Designing a small binder for a Rhodobacterales copper-binding protein

This site poses a problem of mixed chemistry. Its strands and loops place greasy methionines beside positively charged arginines, so a binder must cover nonpolar surface while supplying partners for the charges and backbone groups it buries. The target is a copper-binding protein from Rhodobacterales, possibly a single domain of it, and the binder has 93 residues.

Target sequence: MATTESGLILRDGFARAATPAAKAGAAFVVIENPTDMPDRLLAASTDAAKRVELHTHSMTDSGVMRMLHLPEGFEIPAGGQLVLERGGHHVMMMGLTRGLADGDAVEVTFTFERAGPVTVTLPVDLQRGAHGG

Starting binder: DLPLKLSAQHIEVDEDSITVDFHGEEDGEEVYDELIVYKKEASKFRRFVLSNSVPGISSSGEPVVSFIIEGVEYIFTLSQYDRLLRELEKLAQ

The predicted pose of the binder on its target:
Amino acid sequence: MATTESGLILRDGFARAATPAAKAGAAFVVIENPTDMPDRLLAASTDAAKRVELHTHSMTDSGVMRMLHLPEGFEIPAGGQLVLERGGHHVMMMGLTRGLADGDAVEVTFTFERAGPVTVTLPVDLQRGAHGG
Amino acid sequence: DLPLKLSAQHIEVDEDSITVDFHGEEDGEEVYDELIVYKKEASKFRRFVLSNSVPGISSSGEPVVSFIIEGVEYIFTLSQYDRLLRELEKLAQ
Repeated sequence: MATTESGLILRDGFARAATPAAKAGAAFVVIENPTDMPDRLLAASTDAAKRVELHTHSMTDSGVMRMLHLPEGFEIPAGGQLVLERGGHHVMMMGLTRGLADGDAVEVTFTFERAGPVTVTLPVDLQRGAHGG
Repeated sequence: DLPLKLSAQHIEVDEDSITVDFHGEEDGEEVYDELIVYKKEASKFRRFVLSNSVPGISSSGEPVVSFIIEGVEYIFTLSQYDRLLRELEKLAQ
């Protein structure tokens, strides 16, 4: 759990990669905004990957969901929250510079439009997120 | 233009969903995607896969099966494809 000076609360964060030799992983977090001012998650970064993007999933006519890159990022409503979870909005870590194993940690910097950059340490948890998060 | 080609890397099966991770390259950049089907949609996606998959040969000469969704070709080895179909049938039950 981390708190920004502006009042955002980051909780329940974790990272994962599909097993083994995965070149990509994902990071998830819940961002609460109890303040009366909206914010926006603009970007994320980490030394654990060569490239990081903000992604979501959208339903196709085929009944399967696929990833969609959102370069504009995600709004965090005043008095609301932004949930990054598997099957929904997430941080996509591409070109992993090292493997992600259970018990590891990944430092991720989340950059907000109003709150600025916030660095948190996310545990690697390979058992969370696929089934509900 | 040719469709973007992504090869299946991993199939993860959970109680109420199947997830397949994909990797490829476009203009020298690595591209990733993920397909997720939930139990509610499993029958629909299974019918799509059975109706839209075509056989082919990969650049390495390996036999593959693929289907196209929204301009992206999703490519499976024969064993991955067989597993996908078996797990879709189980999920749809």

All structures and binding outcomes here are computational estimates, and none has been measured. Each mutant of the binder is compared with the reference, the best design so far, and its mutations are kept only if it improves on it.

The binding prediction for D21I with F45W is a large loss. In the reference, binder Asp21 only grazes target Ala18, while Phe45, on the first helix, rests on target Ser62 and Val64. The mutant has no reliable bound model. Tryptophan may be too bulky here, but either mutation could be responsible.

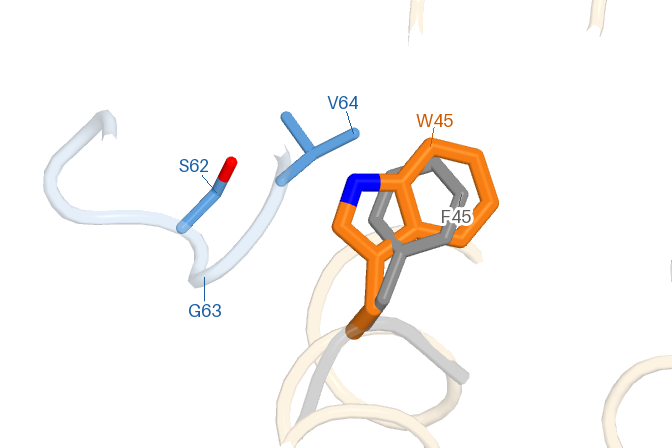
F45W beside target Ser62, Gly63 and Val64, with the old side chain gray, the new one orange and target residues blue. These views use one predicted model apiece and draw its polar contacts as dashes; some don't hold up in repeat predictions, and the text doesn't count them.

In comparison to the reference, the binder carrying K44R and F45H shows a loss of predicted affinity. Arg44 keeps the lysine's hydrogen bond to the backbone of target Asp61. His45 still touches target Val64, but hydrogen-bonds to the Ser62 backbone where phenylalanine packed against that residue. The new bond may not repay the loss of a nonpolar ring.

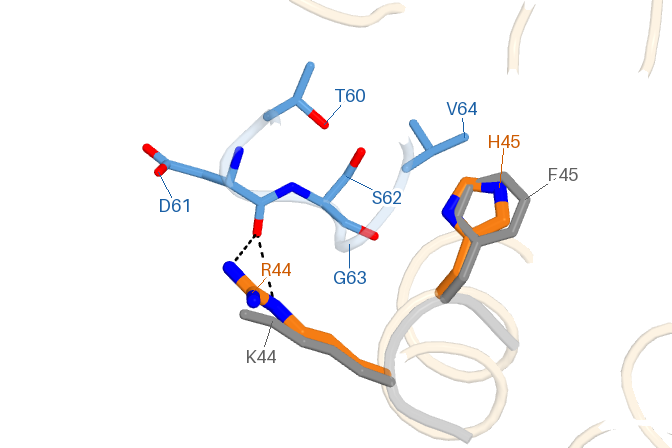
K44R and F45H near target residues Thr60 through Val64.

If you make D33L, F48L and Y74W, predicted binding goes down sharply. Asp33, on the binder's third strand, normally forms a salt bridge with target Arg66 and a hydrogen bond to the Met67 backbone. Binder Phe48 rests on target Ser62, and Tyr74 hardly reaches Arg66. No dependable complex emerges. Leucine cannot replace the aspartate's charge, which is one plausible cause.

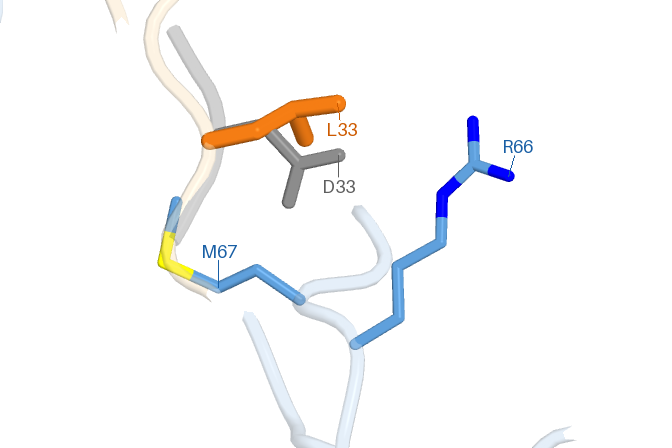
D33L with target Arg66 and Met67.

Computed against the reference, D16Y with L35F is strongly negative for binding. Tyr16 gives a binder loop a new contact with target Gly133, and Phe35 lies on target Val64 and Arg66 just as leucine did. The contacts do not explain the loss.

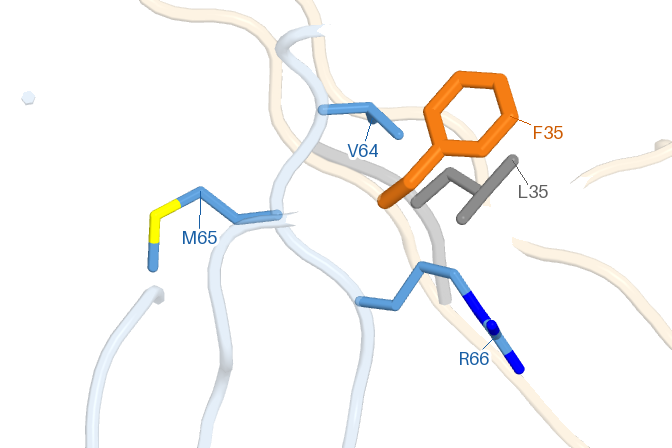
L35F with target Val64, Met65 and Arg66.

Through Y38L and F45Y the binder is modified, and its predicted affinity rises. Leu38 takes over the tyrosine's contact with target Met65, which binder Ile36 now also touches. Tyr45 keeps target Val64 but leaves Ser62. Aliphatic side chains may fit well around the flexible methionine, although neither mutation is tested alone. This mutant becomes the reference.

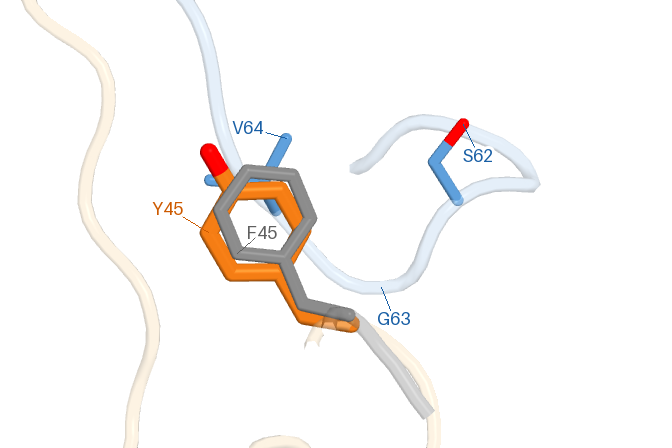
F45Y with target Ser62, Gly63 and Val64.

The computed call for D14F, S43A and Y45F is a gain. Asp14, on the first strand, scarcely met target Arg86, whereas Phe14 lies against Arg16, Arg86 and Gly129. Position 43 makes no lasting contact either way, and Phe45 recovers target Ser62. Binder Ser17 gains a hydrogen bond to Arg86, while salt bridges from Glu12 to target Arg86 and Glu29 to target Arg51 disappear. Aromatic rings stack well on arginine, so Phe14 is a likely contributor. All three mutations carry forward.

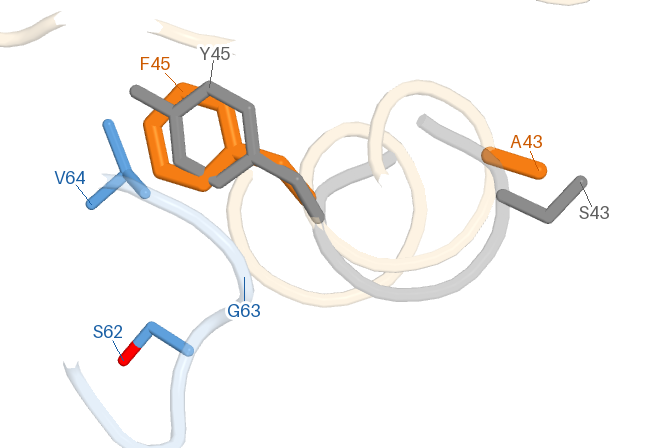
Y45F and S43A, shown with target Ser62, Gly63 and Val64.

Relative to this new reference, the binder carrying F14Y and F48L shows a large loss of predicted affinity. Tyr14 retains target Arg86 but loses Arg16 and Gly129, while Leu48 still touches target Ser62. The added hydroxyl may displace the ring, though F48L has now appeared in two poor mutants and could share the blame.

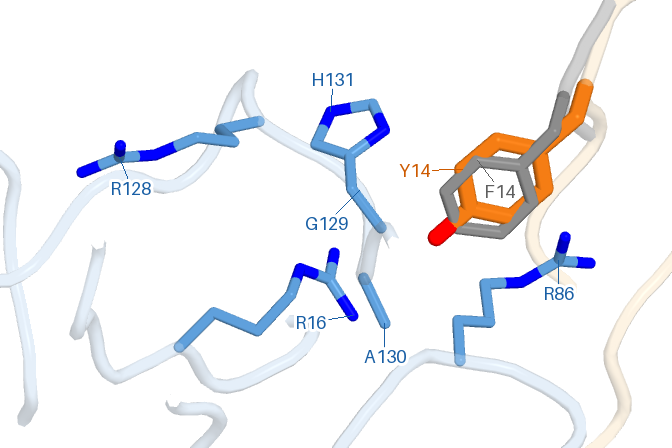
F14Y among target Arg16, Arg86 and Arg128 through His131.

If you make F14Q, L35I and K44Y, modelled binding drops steeply. Gln14 merely brushes target Arg86 and the loop at Ala130 and His131. Ile35 keeps target Val64 but loses Arg66, and Tyr44 preserves the bond to the target's Asp61 backbone. Binder Glu12 and Glu29 regain their salt bridges, which suggests that these cannot make up for the lost packing.

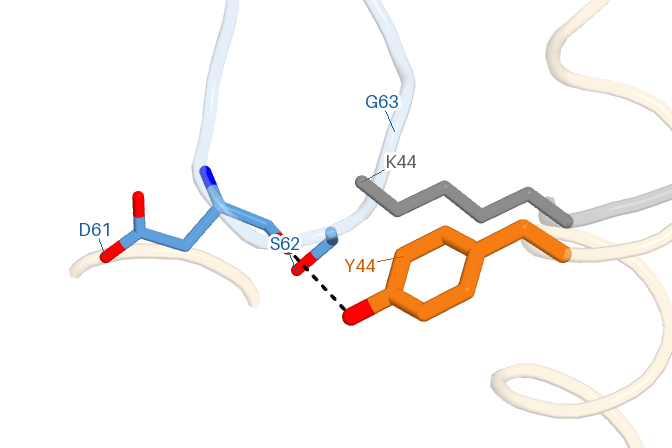
K44Y with target Asp61, Ser62 and Gly63.

Computed against the reference, D33N with E70I is negative for binding. Both original side chains form salt bridges with target Arg66. Asn33 now only packs on target Met67, without the hydrogen bond to its backbone, and Ile70, in a loop, simply leans on Arg66. Leaving that arginine without either acidic partner is the probable cost.

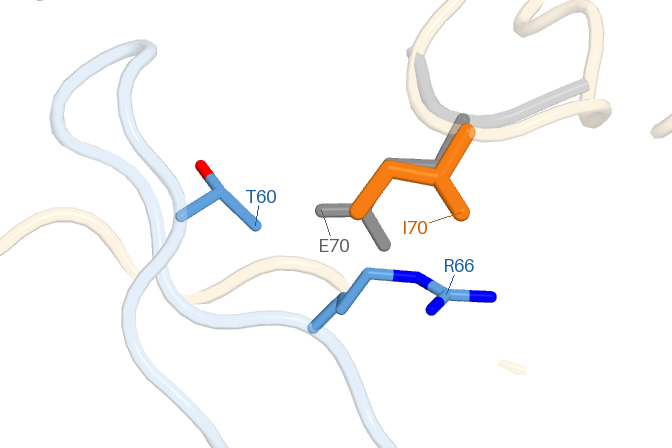
E70I with target Thr60 and Arg66.

With D33N, E34R and V37N, the binder's predicted affinity falls a long way. All three sit on the third strand, where Asp33 pairs with target Arg66, Glu34 hydrogen-bonds to target His57, and Val37 covers target Val64. The mutant cannot be placed with confidence. It removes two negative charges and a nonpolar contact together, so the causes cannot be separated.

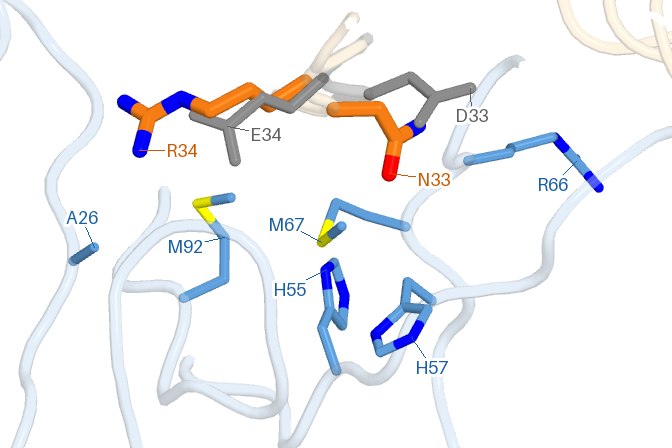
E34R and D33N near target His55, His57, Arg66, Met67 and Met92.

The binding prediction for E34R with E41N is a large loss. Arg34 keeps the backbone pairing with target Met67 and reaches Met92, but the hydrogen bond to His57 is gone, as is binder Asp33's bond to Met67. Asn41 touches target Gly63 as glutamate did. Charge reversal at position 34 is the likelier culprit, since histidine can donate a hydrogen bond to a carboxylate but not to an arginine side chain.

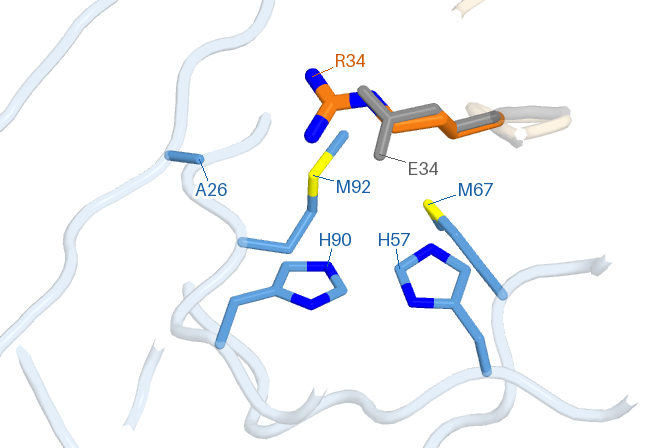
E34R with target Ala26, His57, Met67, His90 and Met92.

In comparison to the reference, the binder carrying E41Y and I69L shows essentially no change in predicted affinity. Tyr41 adds target Met59 to its Gly63 contact, and Leu69 rests on target Thr60 as isoleucine did, while binder Phe45 loses target Ser62. Small gains and losses may cancel, and the reference stays.

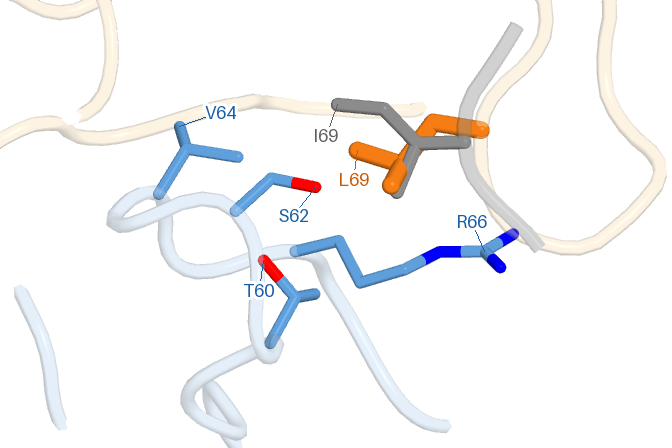
I69L with target Thr60, Ser62, Val64 and Arg66.

If you make T19Q and F22L, both on the second strand, predicted binding goes up. Gln19 hydrogen-bonds to target Arg86 as threonine did, and position 22 has no persistent target contact before or after. Elsewhere, binder Glu29 recovers its salt bridge with target Arg51, and Glu34 touches target Met92 and exchanges its earlier bond to His57 for one through its own backbone. The benefit may therefore be indirect, a subtle reseating of the sheet. This mutant becomes the reference.

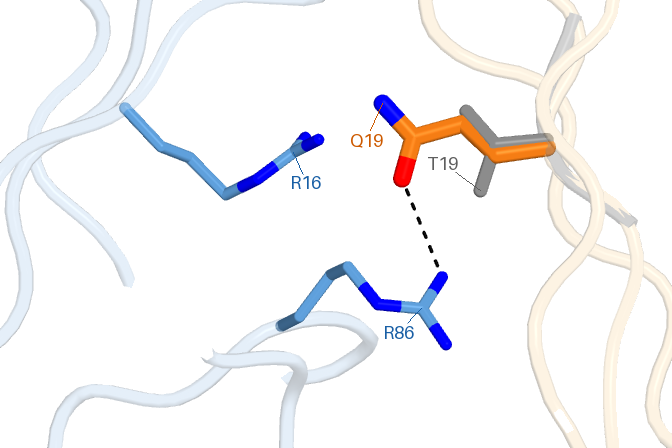
T19Q with target Arg16 and Arg86.

Computed against that reference, E12M, Q19N and E41L together are strongly negative for binding. Beforehand, binder Glu12 pairs with target Arg16, Gln19 bonds to Arg86, and Glu41 touches Gly63. Afterward, no trustworthy bound arrangement is found. Methionine cannot form the salt bridge and asparagine has less reach than glutamine, so both arginines may lose a partner.

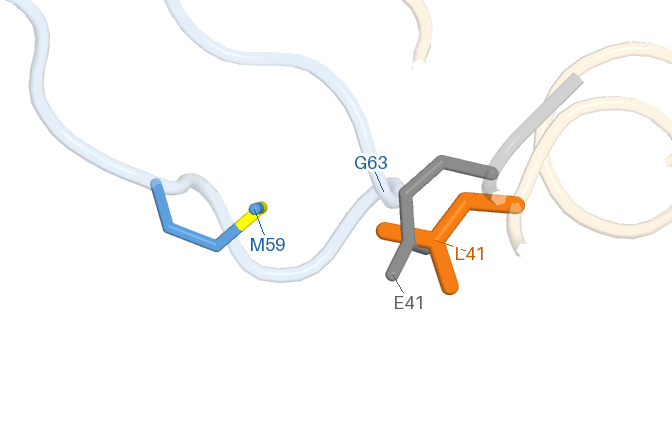
E41L with target Met59 and Gly63.

Through I36S, V37F and E70K the binder is changed, and its predicted affinity falls sharply. Ile36 ordinarily covers target His57 and Met65 and pairs with the Met65 backbone, Val37 meets Val64, and Glu70 pairs with Arg66. The mutant yields no convincing complex. Serine removes nonpolar surface, phenylalanine may crowd the strand, and lysine would repel the arginine; any of these could matter.

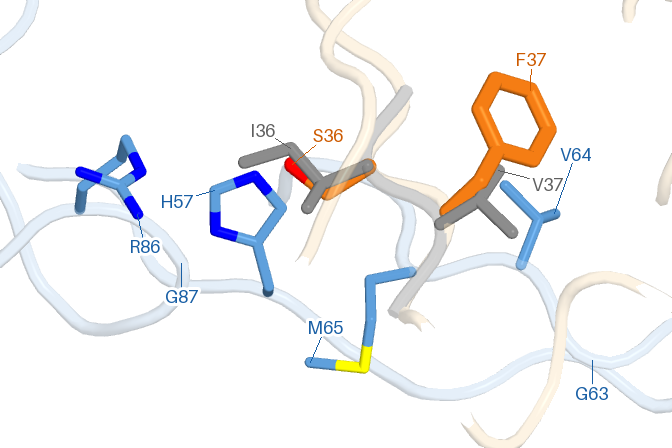
I36S and V37F near target His57, Gly63, Val64, Met65 and Arg86.

The computed call for D21R with E29D is a loss. Where aspartate hardly met the target, Arg21 hydrogen-bonds to the backbone of target Ala24 and lies on Met92. Asp29, one carbon shorter than glutamate, loses the salt bridge to target Arg51. That lost reach may outweigh the new contacts.

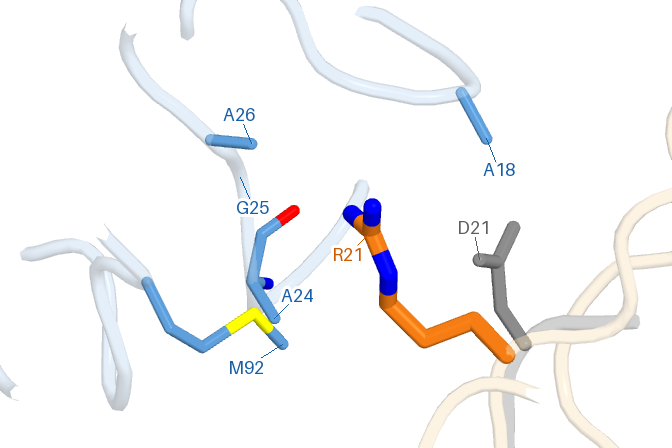
D21R with target Ala18, Ala24, Gly25, Ala26 and Met92.

The best design overall is the T19Q and F22L mutant, which also inherits D14F, Y38L and S43A. Its modelled interface is confident, and it is predicted to bind far better than the starting design.

Final binder: DLPLKLSAQHIEVFEDSIQVDLHGEEDGEEVYDELIVLKKEAAKFRRFVLSNSVPGISSSGEPVVSFIIEGVEYIFTLSQYDRLLRELEKLAQ

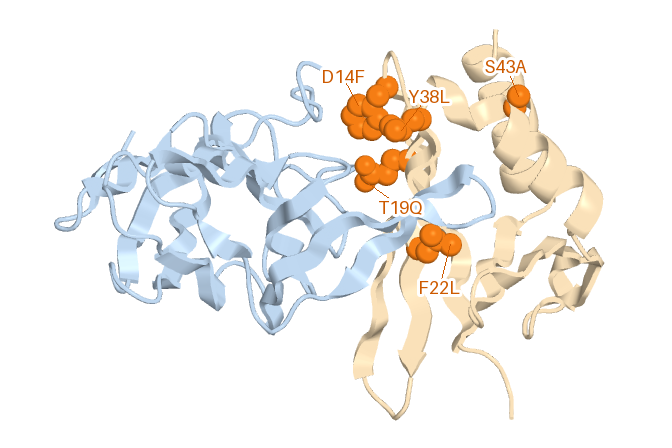
The final complex, with the target pale blue, the binder pale orange and side chains that differ from the start as orange spheres.

What does this target want? Because mutations always come in groups, the preferences are inferences. The predictions favor a binder strand that pairs with the target backbone at Met65 and covers target Val64 and Met65 with aliphatic side chains: Leu35, Ile36, Val37 and Leu38. Binder Tyr32 covers target Ala24 and Met94, while Lys44, Phe45 and Phe48 hold the turn from target Asp61 to Val64. Tyrosine also appears acceptable at position 45.

Around this core, the predictions favor phenylalanine at binder position 14, against target Arg16 and Arg86, with Ser17 and Gln19 hydrogen-bonding to Arg86. They favor acids at binder positions 12, 29 and 70, facing target Arg16, Arg51 and Arg66 respectively, along with Asp33 and Glu34 near target Met67 and His57. Binder positions 41 and 69 tolerate at least tyrosine and leucine together. The predictions argue against neutralizing, shortening or reversing those acids, adding bulk at positions 35 and 37, and replacing the phenylalanines at 14 and 48.